# A minibinder on the helix and sheet edge of a Vagococcus SCP2 domain

The surface we are looking at is a helix lying beside the exposed edge of a β-sheet, on an SCP2 domain-containing protein from Vagococcus. A 78-residue minibinder covers it with a helix and a strand of its own. Every structure and binding effect here comes from computation, and none from measurement.

The target: MLEERRKAEMISHELLRYFFTQRTKGIQMSIVFEDNQFVVTVQGEMANSPQDLEDFTWLLSVERDPDLDEYAEGLVGTHHEAEDFALLGIMTDKAEVDFTEGKLTVKLYRAFLFQK

The starting binder: PSEEEIMLMLVRELLRLFIEVQPLVAEDEEDEEGKEEDKEAIEELEELIELIEREFPDLDVSYDPEKGQLNIYNKDAN

Modelled complex:
Amino acid sequence: MLEERRKAEMISHELLRYFFTQRTKGIQMSIVFEDNQFVVTVQGEMANSPQDLEDFTWLLSVERDPDLDEYAEGLVGTHHEAEDFALLGIMTDKAEVDFTEGKLTVKLYRAFLFQK
Amino acid sequence: PSEEEIMLMLVRELLRLFIEVQPLVAEDEEDEEGKEEDKEAIEELEELIELIEREFPDLDVSYDPEKGQLNIYNKDAN
């Protein structure tokens, strides 16, 4: 569980960094730890859809690969580039991105994996 | 370091503390020592919020650990 909390911190920080780079006015985030997963939600107000939103969404949608968790964790945040978002995608099961009426909402899901 | 970089460093520390105080389902009710650690983390979180709001008056930070919500409002963004 402590390792999953560290991953939640890392994922949340990189997602917040994206919202700050888009100069959002109000940022609301939640982190919910459930029995079998955690969910990070970040929402922010901005006047226009980010120009890189489609690329951002595509990179977050990269299929999760639990074998690469340590590799991705060691690299995320080191470059602050589009490749960092693909690393977030490798670490998360699902990404939901919505931009509606000047509000961007991003939701990232990560299931806890227990080896048996 | 720039003012924005300092803000992001403080926000990262805020996230670390916020995650630490998230409700730990069931185990906190059974462990008095865990309860004391949660109180210390909550105090550190509140002190950091006060520091951030003092150093960056345009930021308004609040949290609700029971709902797992952290709110950061930046009046100067745009």

The binder's first helix runs over the target's Arg5, Glu9, His13 and Phe20, while its second strand hydrogen-bonds to the backbone of the target's Lys25, Ile27, Met29 and Ile31. Each variant adds mutations to the best binder so far, the incumbent.

## 1. p.Arg16His/p.Asn74Asp

We begin with binder Arg16, which rests against target Glu9, and binder Asn74, which pairs with the backbone of target Lys25. What is modeled here is p.Arg16His/p.Asn74Asp, and it appears to leave binding essentially unaffected. The histidine hydrogen-bonds to Glu9, while the aspartate only grazes Lys25, so a gain and a loss may cancel. The incumbent stays.

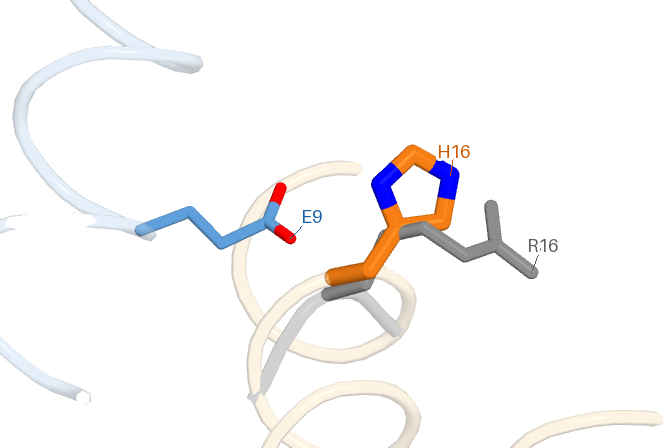
Here is p.Arg16His beside target Glu9, with the old side chain gray, the new one orange and the target's residues blue. Dashes in these pictures mark polar contacts in a single prediction; the text counts only contacts that most of the models share.

## 2. p.Phe18Leu

Binder Phe18 leans on Ile31 in the target's strand. In the p.Phe18Leu variant, the binder's predicted hold is about the same, and we keep phenylalanine. Leucine reaches Ile31 too, suggesting that this contact does not need a ring.

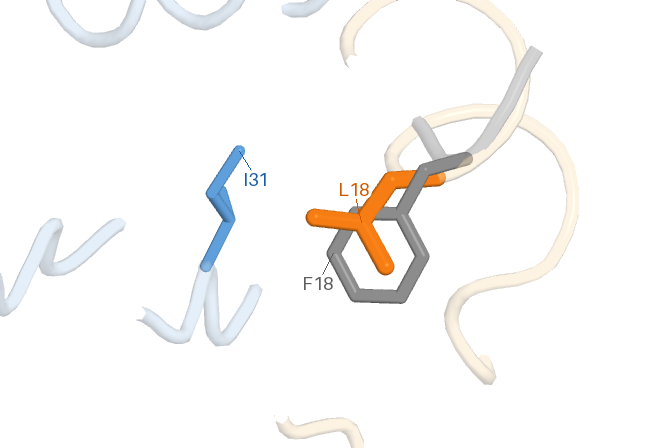
This is p.Phe18Leu next to target Ile31.

## 3. p.Leu15Phe/p.Leu70Lys

Binder Leu15 sits among the target's Ser12, His13, Leu16 and Met29, and binder Leu70 pairs with Met29's backbone. Swapping in p.Leu15Phe/p.Leu70Lys is expected to leave us a far weaker binder. No reliable bound arrangement emerges, so there are no new contacts to read. Extra bulk or a charge near Met29 could be responsible, but we cannot separate them.

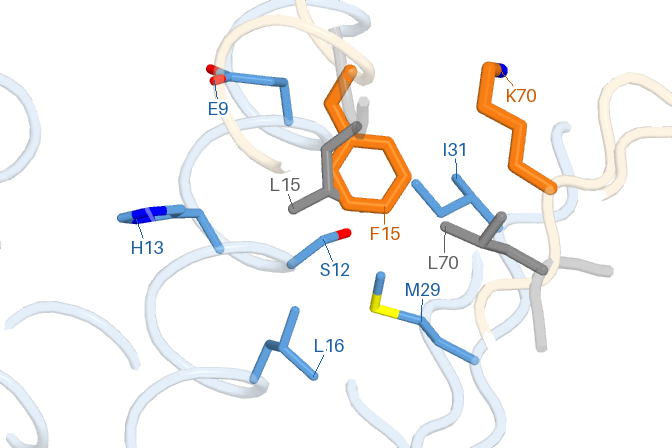
We see p.Leu15Phe/p.Leu70Lys with the target's Glu9, Ser12, His13, Leu16, Met29 and Ile31.

## 4. p.Leu15Val

Now p.Leu15Val shrinks that same binder leucine, between the target's helix and Met29. It is worth a look, because it hardly moves predicted binding. Valine keeps target Met29 and picks up Glu9, letting go of Ser12, His13 and Leu16. Binder Gln22 and Gly68 gain hydrogen bonds to the target, which may compensate. Leucine stays.

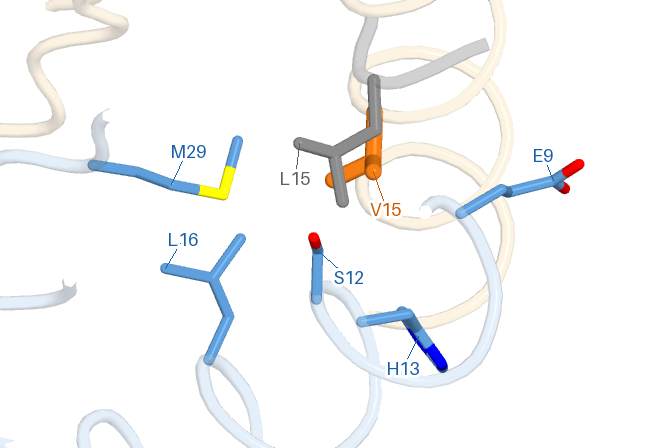
Here p.Leu15Val appears among the target's Glu9, Ser12, His13, Leu16 and Met29.

## 5. p.Asn78Gln

The binder's terminal residue, Asn78, only brushes the target's Arg23 and Lys25. With p.Asn78Gln, the binder likely ranks alongside the incumbent, which we retain. Glutamine merely skims Lys25, so neither amide seems to contribute much.

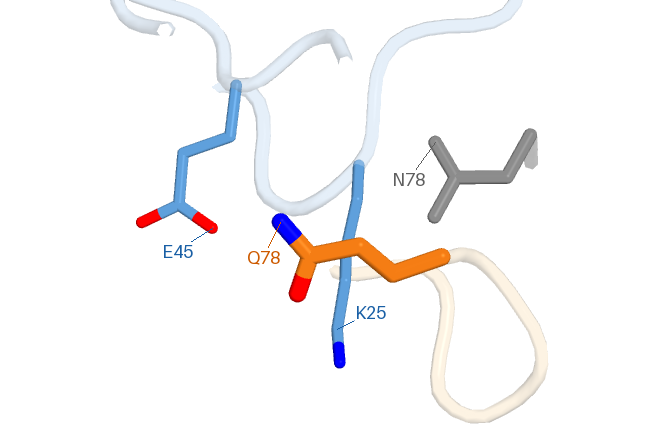
With the old binder laid onto the new pose, p.Asn78Gln is shown with the target's Lys25 and Glu45.

## 6. p.Gly68Ala/p.Ile72Leu

On the binder's strand, Gly68 and Ile72 pair with the backbones of target Ile31 and Ile27, respectively. We model p.Gly68Ala/p.Ile72Leu, and binding appears much the same. Both pairings survive, Ala68 adds a backbone hydrogen bond to target Ser30, and Leu72 reaches target Leu16. Those additions bring no evident benefit, so the incumbent stands.

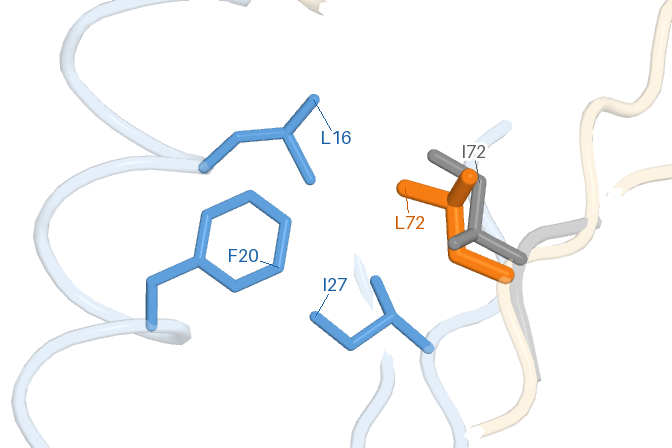
This view shows p.Ile72Leu with the target's Leu16, Phe20 and Ile27.

## 7. p.Ala77Ile

Binder Ala77, in the tail beyond the strand, touches target Lys25. In the p.Ala77Ile variant, the computed hold on the target is stronger, and we have a new incumbent. Isoleucine spreads across the target's Arg23, Thr24 and Lys25, and makes a backbone hydrogen bond to Lys25. Long charged side chains have hydrocarbon stems, and covering those plausibly helps. Elsewhere, binder Phe18 gains target Met29, though binder Gly68 loses its pairing.

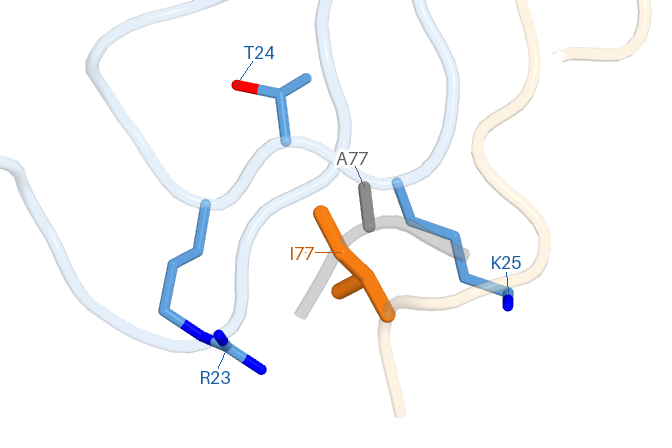
Here is p.Ala77Ile against the target's Arg23, Thr24 and Lys25.

## 8. p.Glu20Trp/p.Leu70Asn

Binder Glu20 hardly reaches target Arg5, while binder Leu70 pairs with target Met29. Introducing p.Glu20Trp/p.Leu70Asn is predicted to give a much weaker binder. Tryptophan finds the target's Leu2 and Arg5, but Asn70 loses the strand pairing, and binder Val11 and Phe18 lose hydrophobic contacts. Asparagine is a poor strand former, which makes it a suspect, although the tryptophan may share the blame.

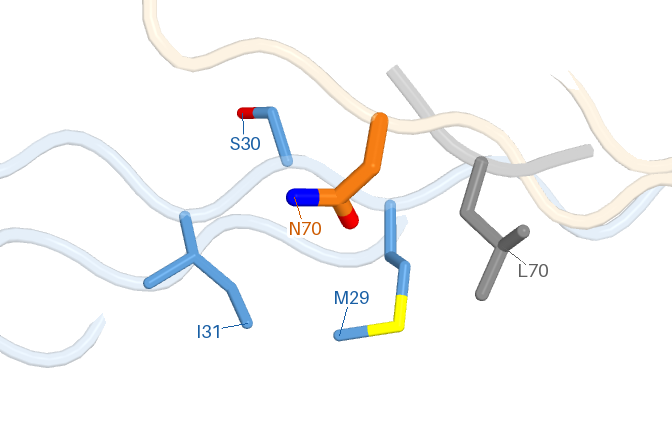
We see p.Leu70Asn beside the target's Met29, Ser30 and Ile31.

## 9. p.Arg16Asn/p.Ile72Met/p.Lys75Glu

Binder Arg16 meets target Glu9, binder Ile72 touches target Phe20 and pairs with Ile27, and binder Lys75 has no lasting partner. The combination p.Arg16Asn/p.Ile72Met/p.Lys75Glu merits a look, because it impairs predicted binding. Asn16 scarcely reaches Glu9, Met72 keeps its pairing but trades Phe20 for target Leu16 and Ile27, and Glu75 stays unengaged. Either lost contact might matter.

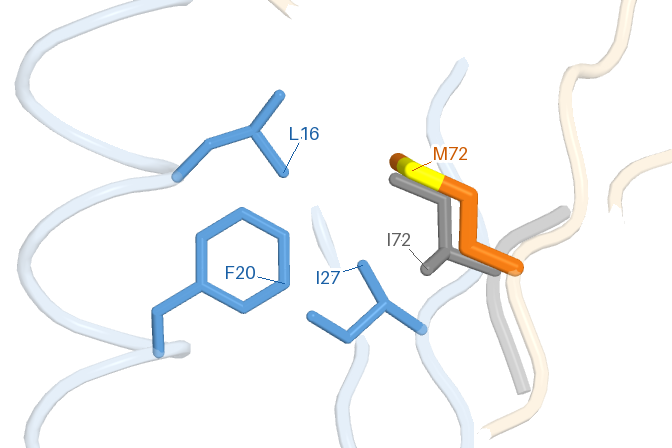
This is p.Ile72Met with the target's Leu16, Phe20 and Ile27.

## 10. p.Leu70Phe

Here p.Leu70Phe alone alters the binder residue paired with target Met29. With it, the binder likely ranks below the incumbent. The pairing holds and the ring touches Met29, but binder Phe18 loses that methionine, and binder Ile19 loses a hydrogen bond to target Arg5. The ring may be crowding the binder's own helix out of position.

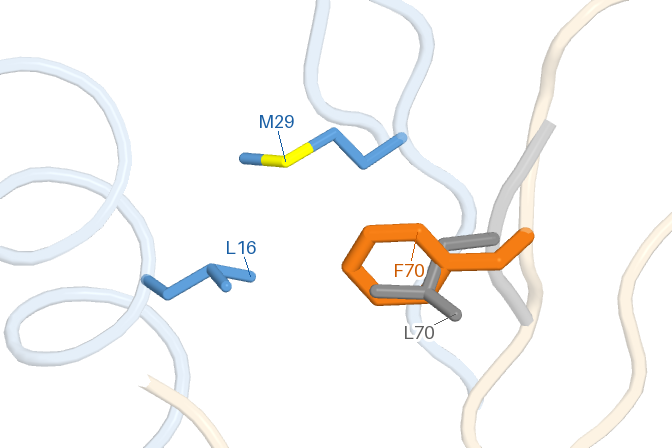
Here p.Leu70Phe is drawn with the target's Leu16 and Met29.

## 11. p.Leu24Glu

Binder Leu24 lies against the target's Met1, Arg5 and Phe33. When p.Leu24Glu is modeled, binding appears largely unaffected. Glutamate forms a salt bridge with Arg5 but gives up Met1 and Phe33, apparently an even trade. We keep leucine.

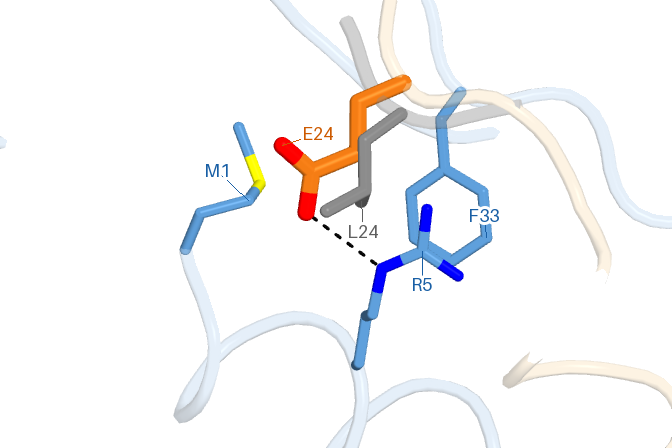
This view shows p.Leu24Glu near the target's Met1, Arg5 and Phe33.

## 12. p.Glu46Asn/p.Gln69Ile

Binder Glu46, on the second helix, has no persistent contact with the target, and binder Gln69 rests on target Gln28. In the p.Glu46Asn/p.Gln69Ile variant, the predicted hold is about unchanged, as is our incumbent. Asn46 stays unengaged and Ile69 only skims the target's strand, so the Gln28 contact looks dispensable.

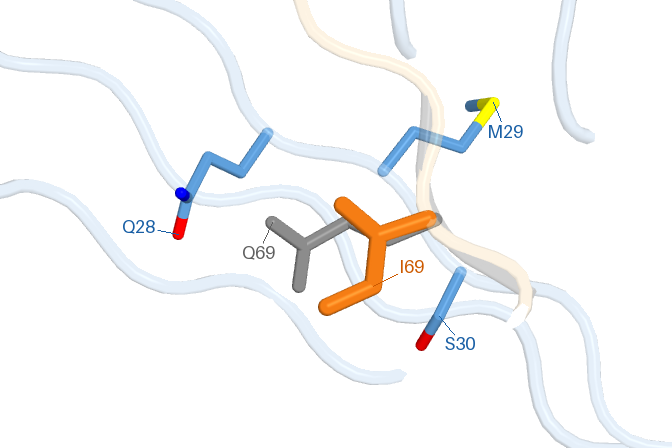
We see p.Gln69Ile alongside the target's Gln28, Met29 and Ser30.

## 13. p.Leu15His

We return to binder Leu15, among the target's Ser12, His13, Leu16 and Met29. Swapping in p.Leu15His is expected to weaken binding greatly. Histidine hydrogen-bonds to target Ser12 and the backbone of Glu9 and His13, but loses Leu16, while binder Arg12 loses its salt bridge to Glu9. Since valine was tolerated without Leu16, the likelier problem is a polar ring in a sheltered site, where new hydrogen bonds may not repay the cost of shedding water.

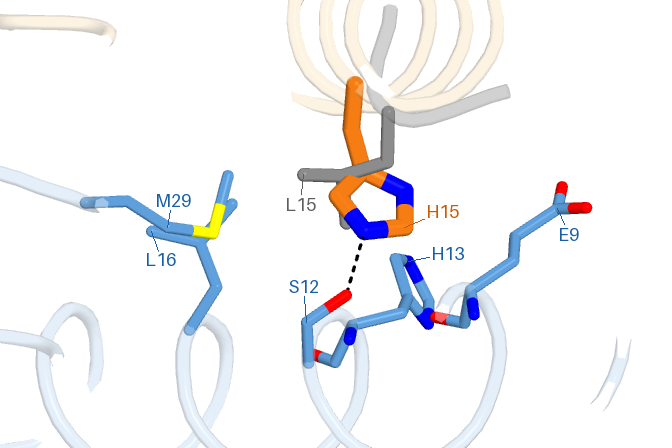
Here is p.Leu15His among the target's Glu9, Ser12, His13, Leu16 and Met29.

## 14. p.Leu15Trp/p.Arg16Glu/p.Gln22Ile

Along with that same leucine, this variant replaces binder Arg16, on target Glu9, and binder Gln22, which touches target Phe33 and hydrogen-bonds to Arg5. The effect of p.Leu15Trp/p.Arg16Glu/p.Gln22Ile is worth noting, because predicted binding falls. Tryptophan keeps target Ser12 and Met29 but swings toward Ser30 and Ile31, and Glu16 and Ile22 make only glancing contact. Binder Arg12 loses its salt bridge, and binder Glu20 comes close to target Glu9. Bulk and charge repulsion could both contribute.

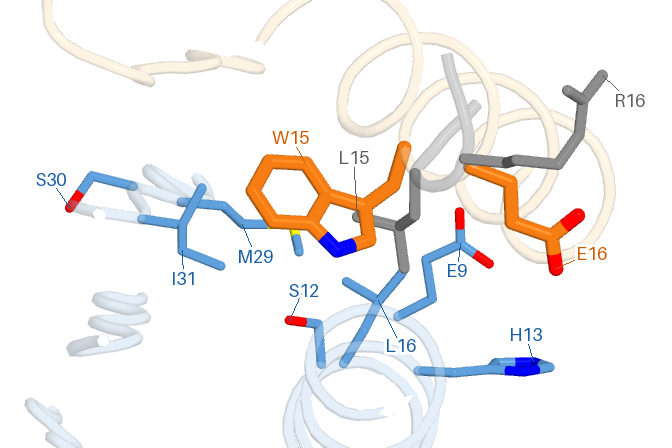
This shows p.Leu15Trp/p.Arg16Glu with the target's Glu9, Ser12, His13, Leu16, Met29, Ser30 and Ile31.

## 15. p.Ile19Val/p.Pro23Ile

Binder Ile19 nestles among the target's Arg5, Ala8, Glu9, Ile31 and Phe33, while binder Pro23 just grazes Phe33. With p.Ile19Val/p.Pro23Ile, the binder likely ranks above the incumbent, and it takes over. Valine keeps those neighbors except Ile31, whose backbone now hydrogen-bonds to binder Gln22. Ile23 settles against Arg5 and Phe33. Removing proline may also regularize the helix, though neither mutation is tested alone.

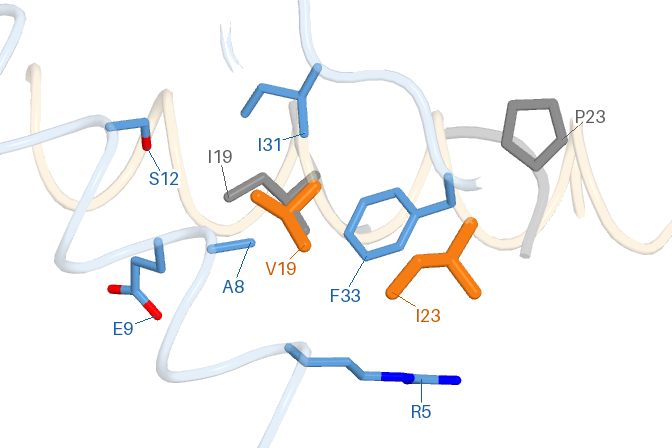
We see p.Ile19Val/p.Pro23Ile with the target's Arg5, Ala8, Glu9, Ser12, Ile31 and Phe33.

## 16. p.Leu8Thr/p.Val11Met/p.Ile23Asp

Binder Leu8 now only brushes the target's His13 and Phe20, binder Val11 touches Phe20, and binder Ile23 lies on Arg5 and Phe33. We model p.Leu8Thr/p.Val11Met/p.Ile23Asp, and it appears to enhance binding, making this the incumbent. Thr8 remains marginal and Met11 keeps Phe20. Asp23 retains both neighbors and adds a salt bridge to Arg5, while binder Ala26 reaches Phe33. The charge pairing could help, but so could methionine's flexible fit against the ring.

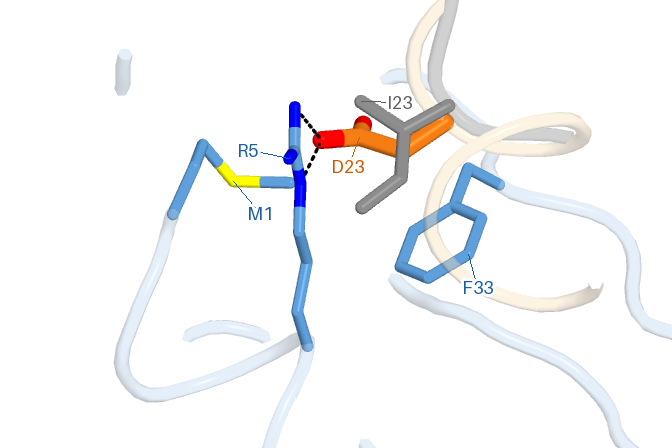
Here p.Ile23Asp sits by the target's Met1, Arg5 and Phe33.

## 17. p.Arg12Lys/p.Asp23Ile/p.Glu37Leu

Binder Arg12 touches target His13, binder Asp23 bridges to target Arg5, and binder Glu37 has no regular partner. In the p.Arg12Lys/p.Asp23Ile/p.Glu37Leu variant, the computed hold is about the same, so the incumbent remains. Lys12 keeps His13, Leu37 stays unengaged, and Ile23 touches Arg5 and target Phe33 without the salt bridge. Unless the other mutations compensate, that bridge is not essential.

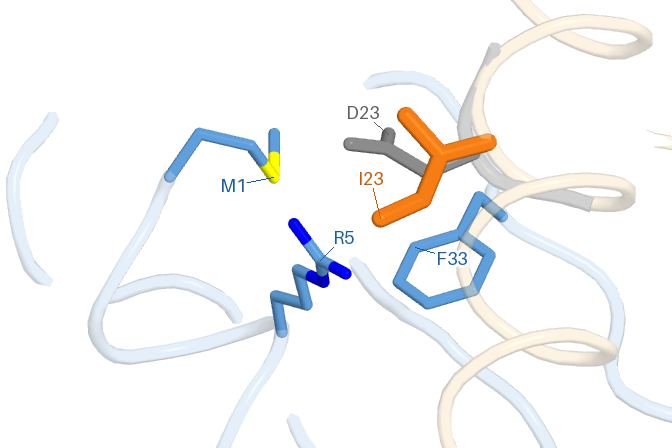
This is p.Asp23Ile with the target's Met1, Arg5 and Phe33.

## What this target wants

The best binder overall is variant 16: PSEEEIMTMLMRELLRLFVEVQDLVAEDEEDEEGKEEDKEAIEELEELIELIEREFPDLDVSYDPEKGQLNIYNKDIN

Relative to the start, it carries p.Leu8Thr/p.Val11Met/p.Ile19Val/p.Pro23Asp/p.Ala77Ile. It is predicted to bind far better, with a confidently modeled interface.

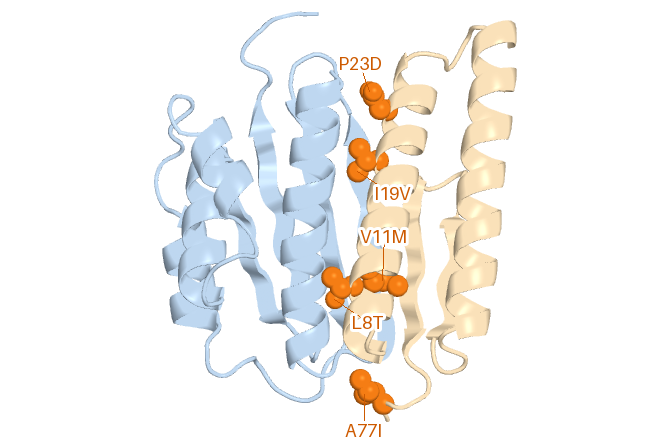
The whole final complex has the target in pale blue, the binder in pale orange, and the side chains that differ from the start as orange spheres.

The predictions favor a binder strand paired with the target's Lys25, Ile27 and Met29, through binder positions 74, 72 and 70. Leucine is preferred at 70, while isoleucine at 72 covers target Leu16 and Phe20. Beyond the strand, isoleucine at 77, against target Arg23 and Lys25, is the only mutation shown to improve predicted binding on its own.

On the binder's helix, they favor a compact aliphatic side chain at 15, and hydrophobic ones at 11 for target Phe20, at 18 for Ile31, and at 19 for Ala8 and Phe33. Position 23 should reach target Arg5 and Phe33, with either aspartate or isoleucine. Arginine or histidine at 16 keeps target Glu9 engaged, and glutamine at 22 hydrogen-bonds to the backbone of Ile31.

They argue against histidine at binder position 15 and phenylalanine at 70. Less firmly, since these came with other mutations, they also discourage large aromatics at 15, polar or charged residues at 70, and asparagine or glutamate at 16. An added hydrogen bond or salt bridge does not by itself ensure better predicted binding here, so preserve the strand pairing and the hydrophobic fit first.